Scientist: The target is an arsenate reductase from Flavobacteriaceae: MRKVYYLSSCDTCKRILNDLQLPTDFELQDIKKIPISETDLDFLKSKVGNYEVLCNKRSQLYKSRNLKAQNLTENEYKQLILEHYTFLARPVIVVDEQVFVGNATKTIQVVKQYLGNV

The starting nanobody, numbered sequentially, is: QVQLVESGGGLVQAGGSLRLSCAASGRTFSINAMGWFRQAPGKEREFVAAILWDQGVTYYADSVKGRFTISRDNAKNTVYLQMNSLKPEDTAVYYCAASDESRLRVNRPEDYDYWGQGTQVTVSS

Folding the sequences together gives this model.
């Protein structure tokens, strides 16, 4: 599976996608228009180890609900991500069995190296 | 319904340039991507270039990368394909396409919902 979950209103996602120049066979999913499904999210969790890594803790809803002060369970992280598209860390880039999460420069560099070797 | 009208095709010598335009009209507010495909006689339609409408992210087939540039004018609902360093192998009917799909592979014709009539580009040696 070759896919990217991105947010169309996110300038950082735009910059990253332009920088990466992903192969044209990648499926592009705008999570604002089609939120991530439970099936897709469970697949991502199976590759990255936990739902917390997939959660965007910088979202306005995360802050306004004071979620940082709570000891959220894995199921609670899962339900947050399914509840609103802003709770998914972005971009999420899937290259077969490898999943890359977030916008950190180091992560994007690893993606570039991985696509150059695959 | 969205209607797409291509223009700018013609005959050009190898090494030359052409600029194609594609004007979208109708219910254009739902368009998520626009692109160009081409089809030479006896061959399947192949991907050339695409642009994600809101983000402006561009994609190119390997065969045209570095020579062709896709761009957009959102105010006119128009995309352009600037074709430089044209080769005889670029001879084809060029089709503009638009997608209102929220999931798409830019190189898959099946993910584009609207198509123009095509414009002929002929590159002489």
């Amino acid at each position: 599976m070759r896919k990217v979950y991105y947010l169309s209103s996110c300038d950082t996602c735009k910059r990253i996608l332009n920088d990466l120049q992903l192969p044209t066979d990648f499926e592009l999913q705008d999570i604002k228009k089609i939120p991530i499904s439970e099936t897709d999210l469970d697949f991502l969790k199976s590759k990255v180890g936990n739902y917390e890594v997939l959660c965007n803790k910088r979202s306005q809803l995360y802050k306004s609900r004071n979620l940082k002060a709570q000891n959220l369970t894995e199921n609670e992280y899962k339900q947050l991500i399914l509840e609103h598209y802003t709770f998914l860390a972005r971009p999420v880039i899937v290259v077969d069995e490898q999943v890359f999460v977030g916008n950190a420069t180091k992560t994007i560099q690893v993606v570039k190296q991985y696509l150059g070797n695959v | 319904q969205v209607q797409l009208v291509e223009s700018g095709g013609g005959l050009v010598q190898a090494g030359g340039s052409l600029r194609l335009s594609c004007a979208a009209s109708g219910r254009t507010f739902s368009i998520n991507a626009m692109g160009w495909f081409r089809q030479a006689p006896g061959k399947e339609r192949e991907f050339v270039a695409a642009i994600l409408w809101d983000q402006g992210v561009t994609y190119y087939a390997d065969s045209v990368k570095g020579r062709f540039t896709i761009s957009r004018d959102n105010a006119k609902n128009t995309v352009y394909l600037q074709m430089n360093s044209l080769k005889p192998e670029d001879t084809a009917v060029y089709y503009c396409a638009a997608s209102d799909e929220s999931r798409l592979r830019v190189n898959r014709p099946e993910d584009y919902d609207y198509w123009g009539q095509g414009t002929q580009v002929t590159v002489s040696s």

Where does it sit?

Colleague: CDR2 lies against the target's Tyr6, Ser8 and the helix carrying Lys14, Leu17 and Asn18. CDR3 follows the target's loop and strand from Thr24 to Asp30. All structures and outcomes here are computed, not measured. Each variant is compared with the template, the best design so far.

Scientist: Would L52P/V106L change how the nanobody binds?

Colleague: Yes, it is predicted to bind far more weakly. In the template, Leu52 rests on target Leu28 and Val106 on target Thr24. The variant has no reliable pose. Proline may distort CDR2, but the swaps can't be separated.

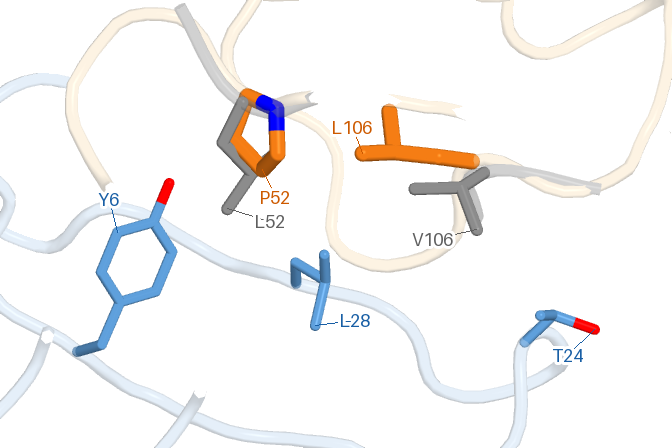
L52P/V106L overlaid on the template's pose near target Tyr6, Thr24 and Leu28, with old side chains gray, new ones orange and target residues blue. The close-ups each come from a single predicted structure, whose polar contacts are dashed; the description keeps to bonds found in a majority of the models.

Scientist: Evaluate F29S/Q55L/N107L: better, worse or equivalent?

Colleague: A far worse predicted binder, with no dependable placement. Leucine can't reproduce the hydrogen bonds from Gln55 to the target's Ser8 backbone or from Asn107 to target Thr24, and either loss could matter. Phe29, in CDR1, has no lasting target contact to lose.

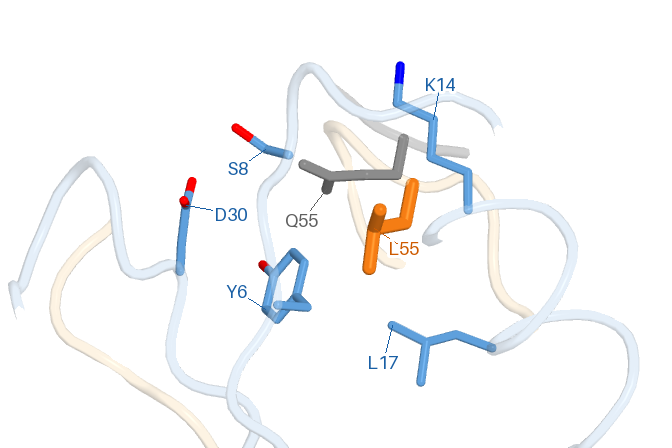
Q55L beside target Tyr6, Ser8 and Lys14.

Scientist: Does V57S/T58G/Y59T give the target a stronger partner?

Colleague: No, a much weaker one is predicted, and its position is uncertain. Val57 normally covers the target helix, and Tyr59 meets target Thr24 and Leu28. Smaller polar replacements probably remove that packing, while glycine may loosen CDR2.

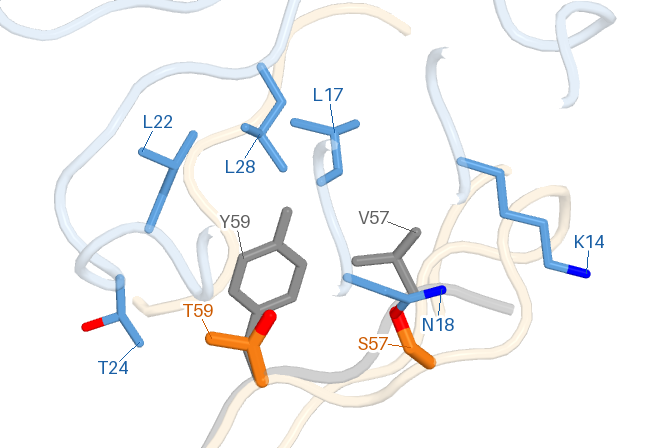
V57S and Y59T overlaid on the template's pose near target Leu17, Thr24 and Leu28.

Scientist: Characterise the outcome of Q55L/D100T.

Colleague: Improved predicted binding, so this becomes the template. Leu55 gives up glutamine's hydrogen bonds but stays against target Tyr6, Ser8 and Lys14, whose ring and carbon chain may suit a hydrophobic neighbour. CDR3 position 100 makes no persistent contact either way, though it could contribute indirectly. Q55L alone evidently doesn't explain its earlier variant's setback.

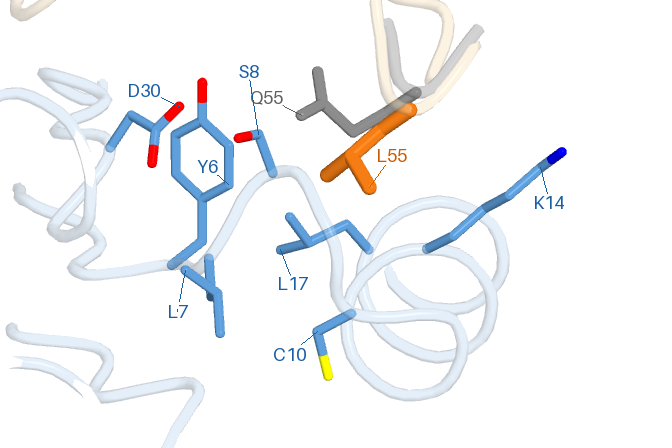
Q55L among target Tyr6, Ser8, Lys14 and Leu17.

Scientist: Would D54W/S102Y/N107Y bind any differently?

Colleague: Yes, far more weakly in the prediction, which settles on no pose. The swaps remove Asp54's salt bridge to target Lys33 and Asn107's side-chain amide. Tyrosine might also crowd position 102, whose backbone pairs with target Asp30.

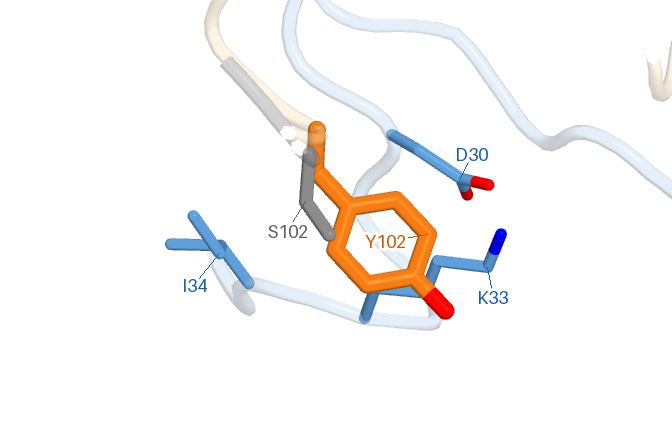
S102Y overlaid on the template's pose near target Asp30, Lys33 and Ile34.

Scientist: How does V57I/L104Q rate?

Colleague: As a far worse predicted binder. Ile57 retains only target Leu17 of valine's helix contacts, and Arg105 lets go of target Asp25. Gln104 keeps the backbone hydrogen bond to target Leu28, so the contacts don't reveal its share.

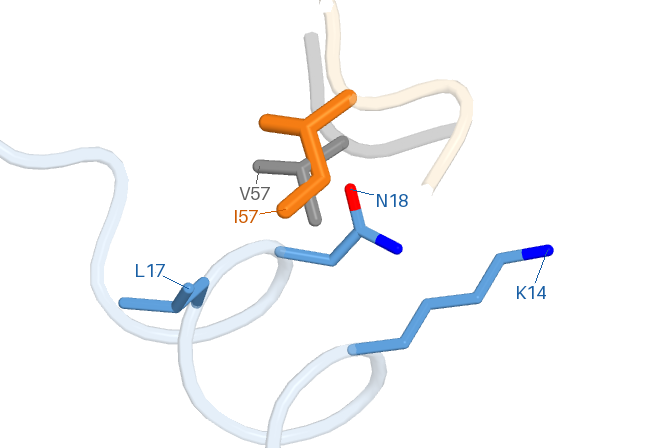
V57I beside target Lys14, Leu17 and Asn18.

Scientist: Is L55E/P109E a stronger partner?

Colleague: No, it is expected to be much weaker, with no credible pose. Glutamate puts a charge where leucine nestles against target Tyr6, plausibly costly despite target Lys14 nearby. Pro109 has no regular target contact but may shape CDR3.

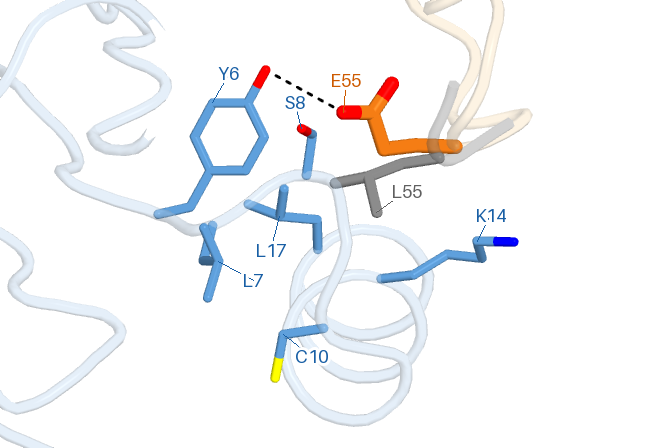
L55E near target Tyr6, Ser8 and Lys14.

Scientist: What is the outcome of D54E/L55I/S102A?

Colleague: Improved predicted binding, and all three carry forward. The longer Glu54 hydrogen-bonds to target Ser8 and shifts its salt bridge from target Lys33 to Lys32. Ile55 adds target Cys13 to its packing, and Ala102 adds target Lys33 while keeping its backbone bond. Any of these could contribute.

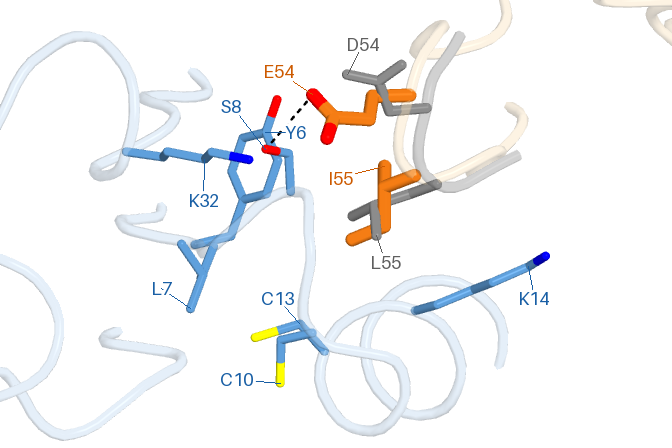
L55I and D54E with target Tyr6, Ser8, Cys13 and Lys32.

Scientist: Would L52V/I55E/L104E alter binding?

Colleague: Yes, the model has it far weaker and can't place it reliably. Valine shortens a side chain that touches target Tyr6 and Leu28. The glutamates replace hydrophobic residues, one in the Tyr6 patch and one alongside the target strand, where burying charge is probably unfavorable.

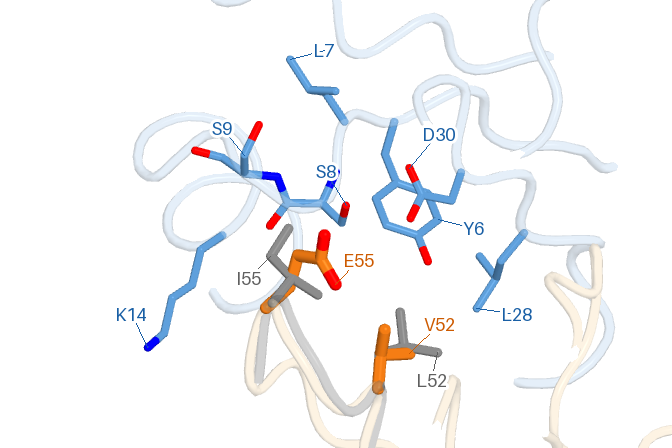
I55E and L52V overlaid on the template's pose near target Tyr6, Lys14 and Leu28.

Scientist: Evaluate A102Y/L104M/V106E.

Colleague: A far worse predicted binder, without a trustworthy pose. Template residues 102 and 104 pair with the target strand through their backbones, which tyrosine's bulk might obstruct. Glu106 also brings charge to valine's contact with target Thr24.

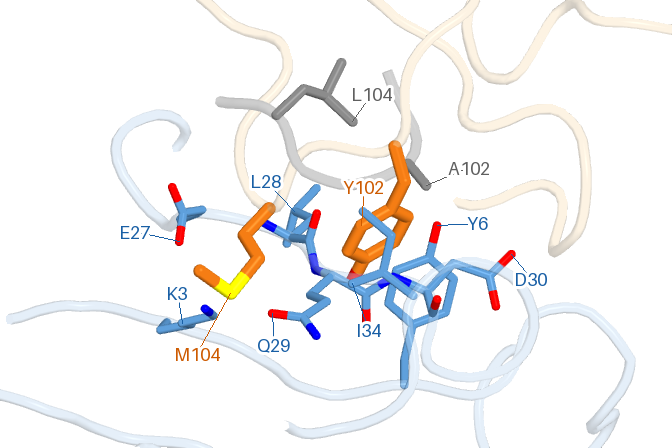
A102Y and L104M overlaid on the template's pose along target Leu28, Asp30 and Ile34.

Scientist: Does L52I/I55T/V57Y make a stronger partner?

Colleague: No, a far weaker one by prediction, with its placement unresolved. These three CDR2 residues cover target Tyr6, Leu28 and the helix. Altered branching at 52, polarity at 55 or a large ring at 57 could each spoil the fit.

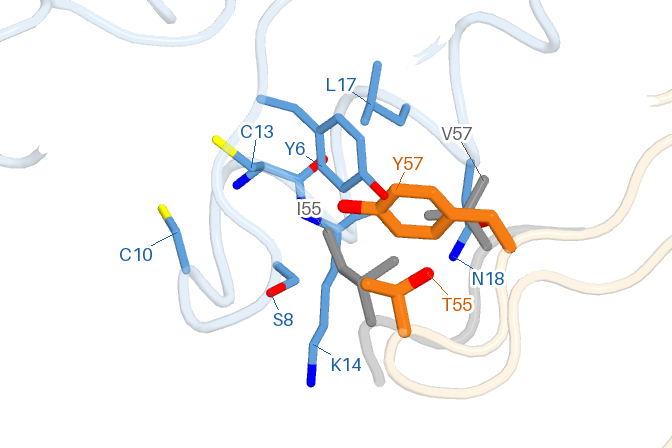
V57Y and I55T near target Tyr6, Lys14, Leu17 and Asn18.

Scientist: Characterise F29S/A102G/R105S.

Colleague: Predicted binding improves, making this the template. Ser105 gives up arginine's salt bridge to target Glu27 but hydrogen-bonds to the backbone of target Phe26 as well as Asp25. Gly102 keeps only its backbone bond to target Asp30, and Ser29 stays out of steady contact. Close backbone pairing may matter more here than side-chain reach.

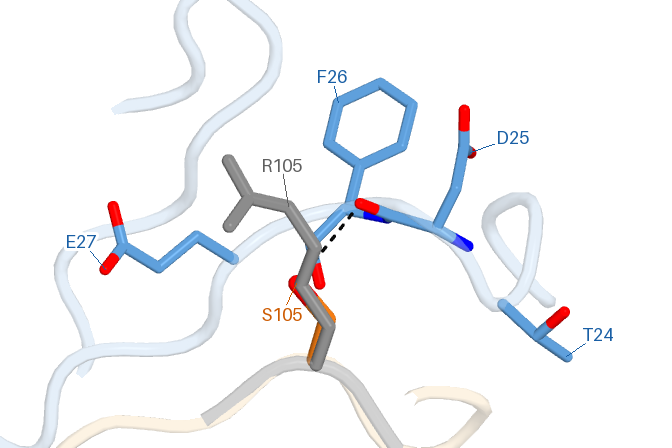
R105S beside target Asp25, Phe26 and Glu27.

Scientist: Would E54D/G102S/S105R bind differently?

Colleague: Yes, more weakly, as modelled. These starting residues restore salt bridges to target Lys33 and Glu27, but lose the links to target Ser8, Lys32 and the Phe26 backbone. The template's set seems preferable, although no swap is isolated.

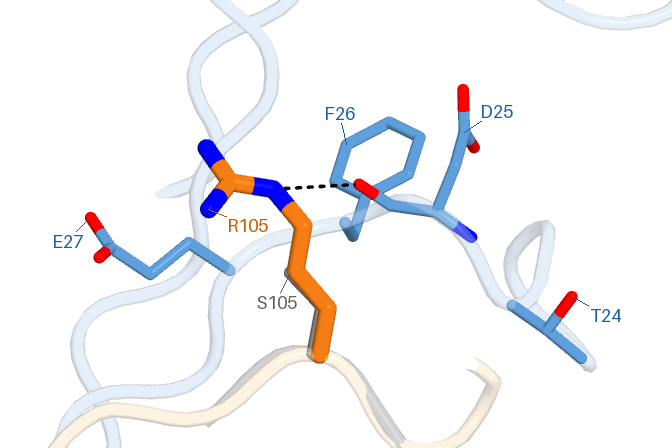
S105R beside target Asp25, Phe26 and Glu27.

Scientist: Is N32Y/E54Y/N107Y better, worse or equivalent?

Colleague: Far worse in predicted binding. Binder Tyr32, in CDR1, gains a hydrogen bond to target Tyr6, but Tyr54 loses glutamate's contacts and Tyr107 touches target Thr24 without hydrogen-bonding. Added aromatic packing apparently doesn't make up for those polar links.

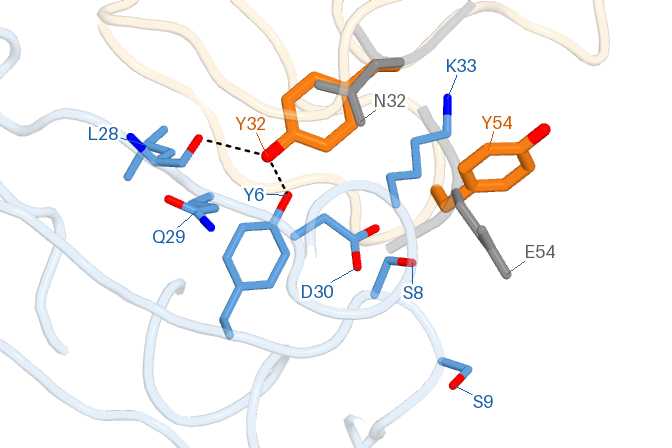
N32Y and E54Y near target Tyr6, Ser8 and Asp30.

Scientist: Does the target get a stronger partner in S30E/T58I/Y59E?

Colleague: No, a much weaker one is expected, and no clear pose emerges. Binder Ser30 and Thr58 only graze the target. That makes Y59E the likeliest cause, since it trades a ring resting on target Leu28 for a charge.

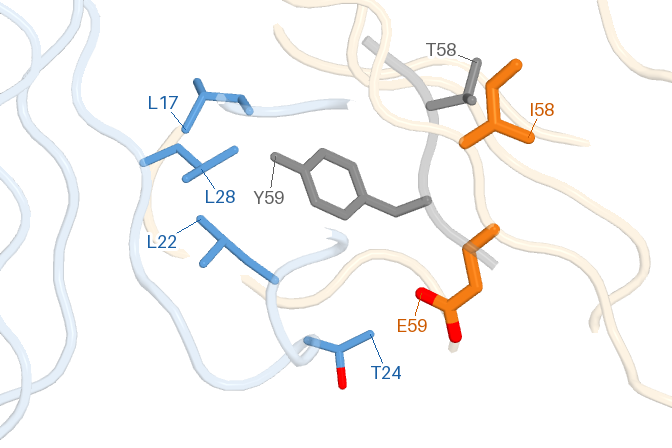
Y59E and T58I near target Leu17, Thr24 and Leu28.

Scientist: Characterise L52M/E54S/N107M.

Colleague: Heavily impaired predicted binding, with no settled pose. Serine can't form Glu54's salt bridge, methionine lacks Asn107's hydrogen-bonding amide, and a flexible Met52 may fit target Tyr6 and Leu28 less snugly.

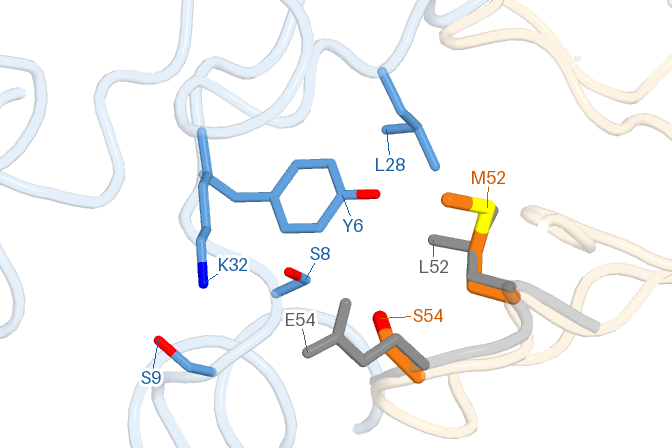
E54S and L52M near target Tyr6, Ser8, Leu28 and Lys32.

Scientist: Would I55W/V57T/S105H change binding?

Colleague: Yes, it is modelled as far weaker. Trp55 reaches target Leu17 and hydrogen-bonds to the Ser8 backbone, but Glu54 loses its own Ser8 bond. Thr57 retains only target Asn18, now hydrogen-bonded, and His105 drops serine's bonds to the target backbone. The gains seem to come at the expense of the surrounding fit.

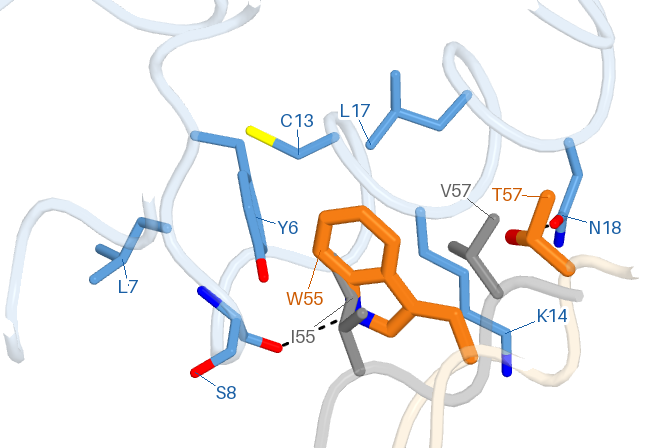
I55W and V57T with target Ser8, Lys14, Leu17 and Asn18.

Scientist: Evaluate I55V/V57I/L104I.

Colleague: Equivalent in predicted binding, so the template stays. Val55 loses target Tyr6 and Cys13, and Ser105 loses its bonds to the target backbone, while Ile57 and Ile104 preserve their predecessors' contacts. The contacts don't explain why the losses cost so little. Since Ile57 is tolerated here, Gln104 looks the likelier problem in V57I/L104Q, though the templates differ.

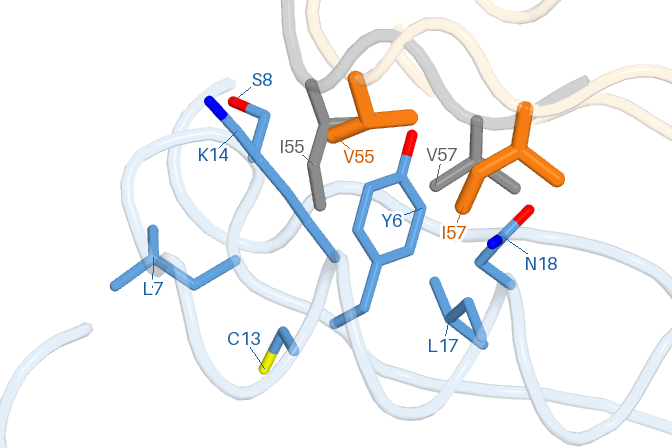
I55V and V57I with target Tyr6, Cys13, Lys14 and Leu17.

Scientist: Which design is best overall?

Colleague: The one carrying F29S/D54E/Q55I/D100T/S102G/R105S. It is predicted to bind far better than the start, with a confidently modelled interface: QVQLVESGGGLVQAGGSLRLSCAASGRTSSINAMGWFRQAPGKEREFVAAILWEIGVTYYADSVKGRFTISRDNAKNTVYLQMNSLKPEDTAVYYCAASTEGRLSVNRPEDYDYWGQGTQVTVSS

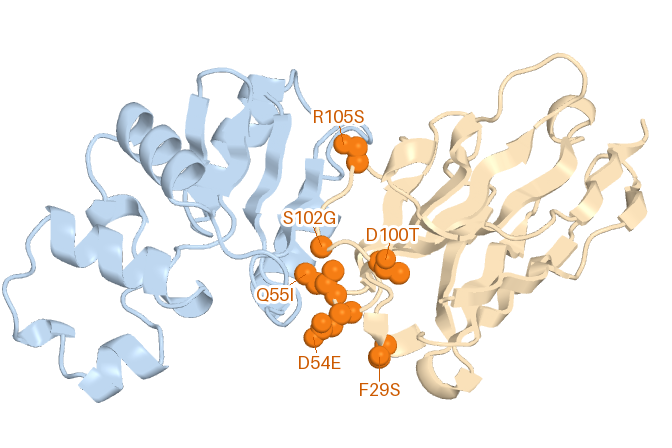
The final complex, with the target pale blue, the binder pale orange and side chains that differ from the start as orange spheres.

Scientist: What does this target want from a binder?

Colleague: In CDR2, the predictions favor medium-sized aliphatic side chains at 52, 55 and 57, covering target Tyr6, Leu28 and the helix. They also favor Tyr59 on target Leu28, and Glu54 reaching target Ser8 and Lys32.

In CDR3, they favor a small residue at 102 and an aliphatic one at 104, pairing through the backbone with target Asp30 and Leu28, and serine at 105 beside the target's Asp25 and Phe26. Val106, Asn107 and framework Phe47 meet target Thr24. Arg103 hydrogen-bonds to target Gln29 but is never varied.

They disfavor glutamate at 55, 59, 104 or 106, large rings at 54, 55, 57 or 102, and replacing Leu52 or Asn107. Every variant combines swaps, so these preferences remain inferences.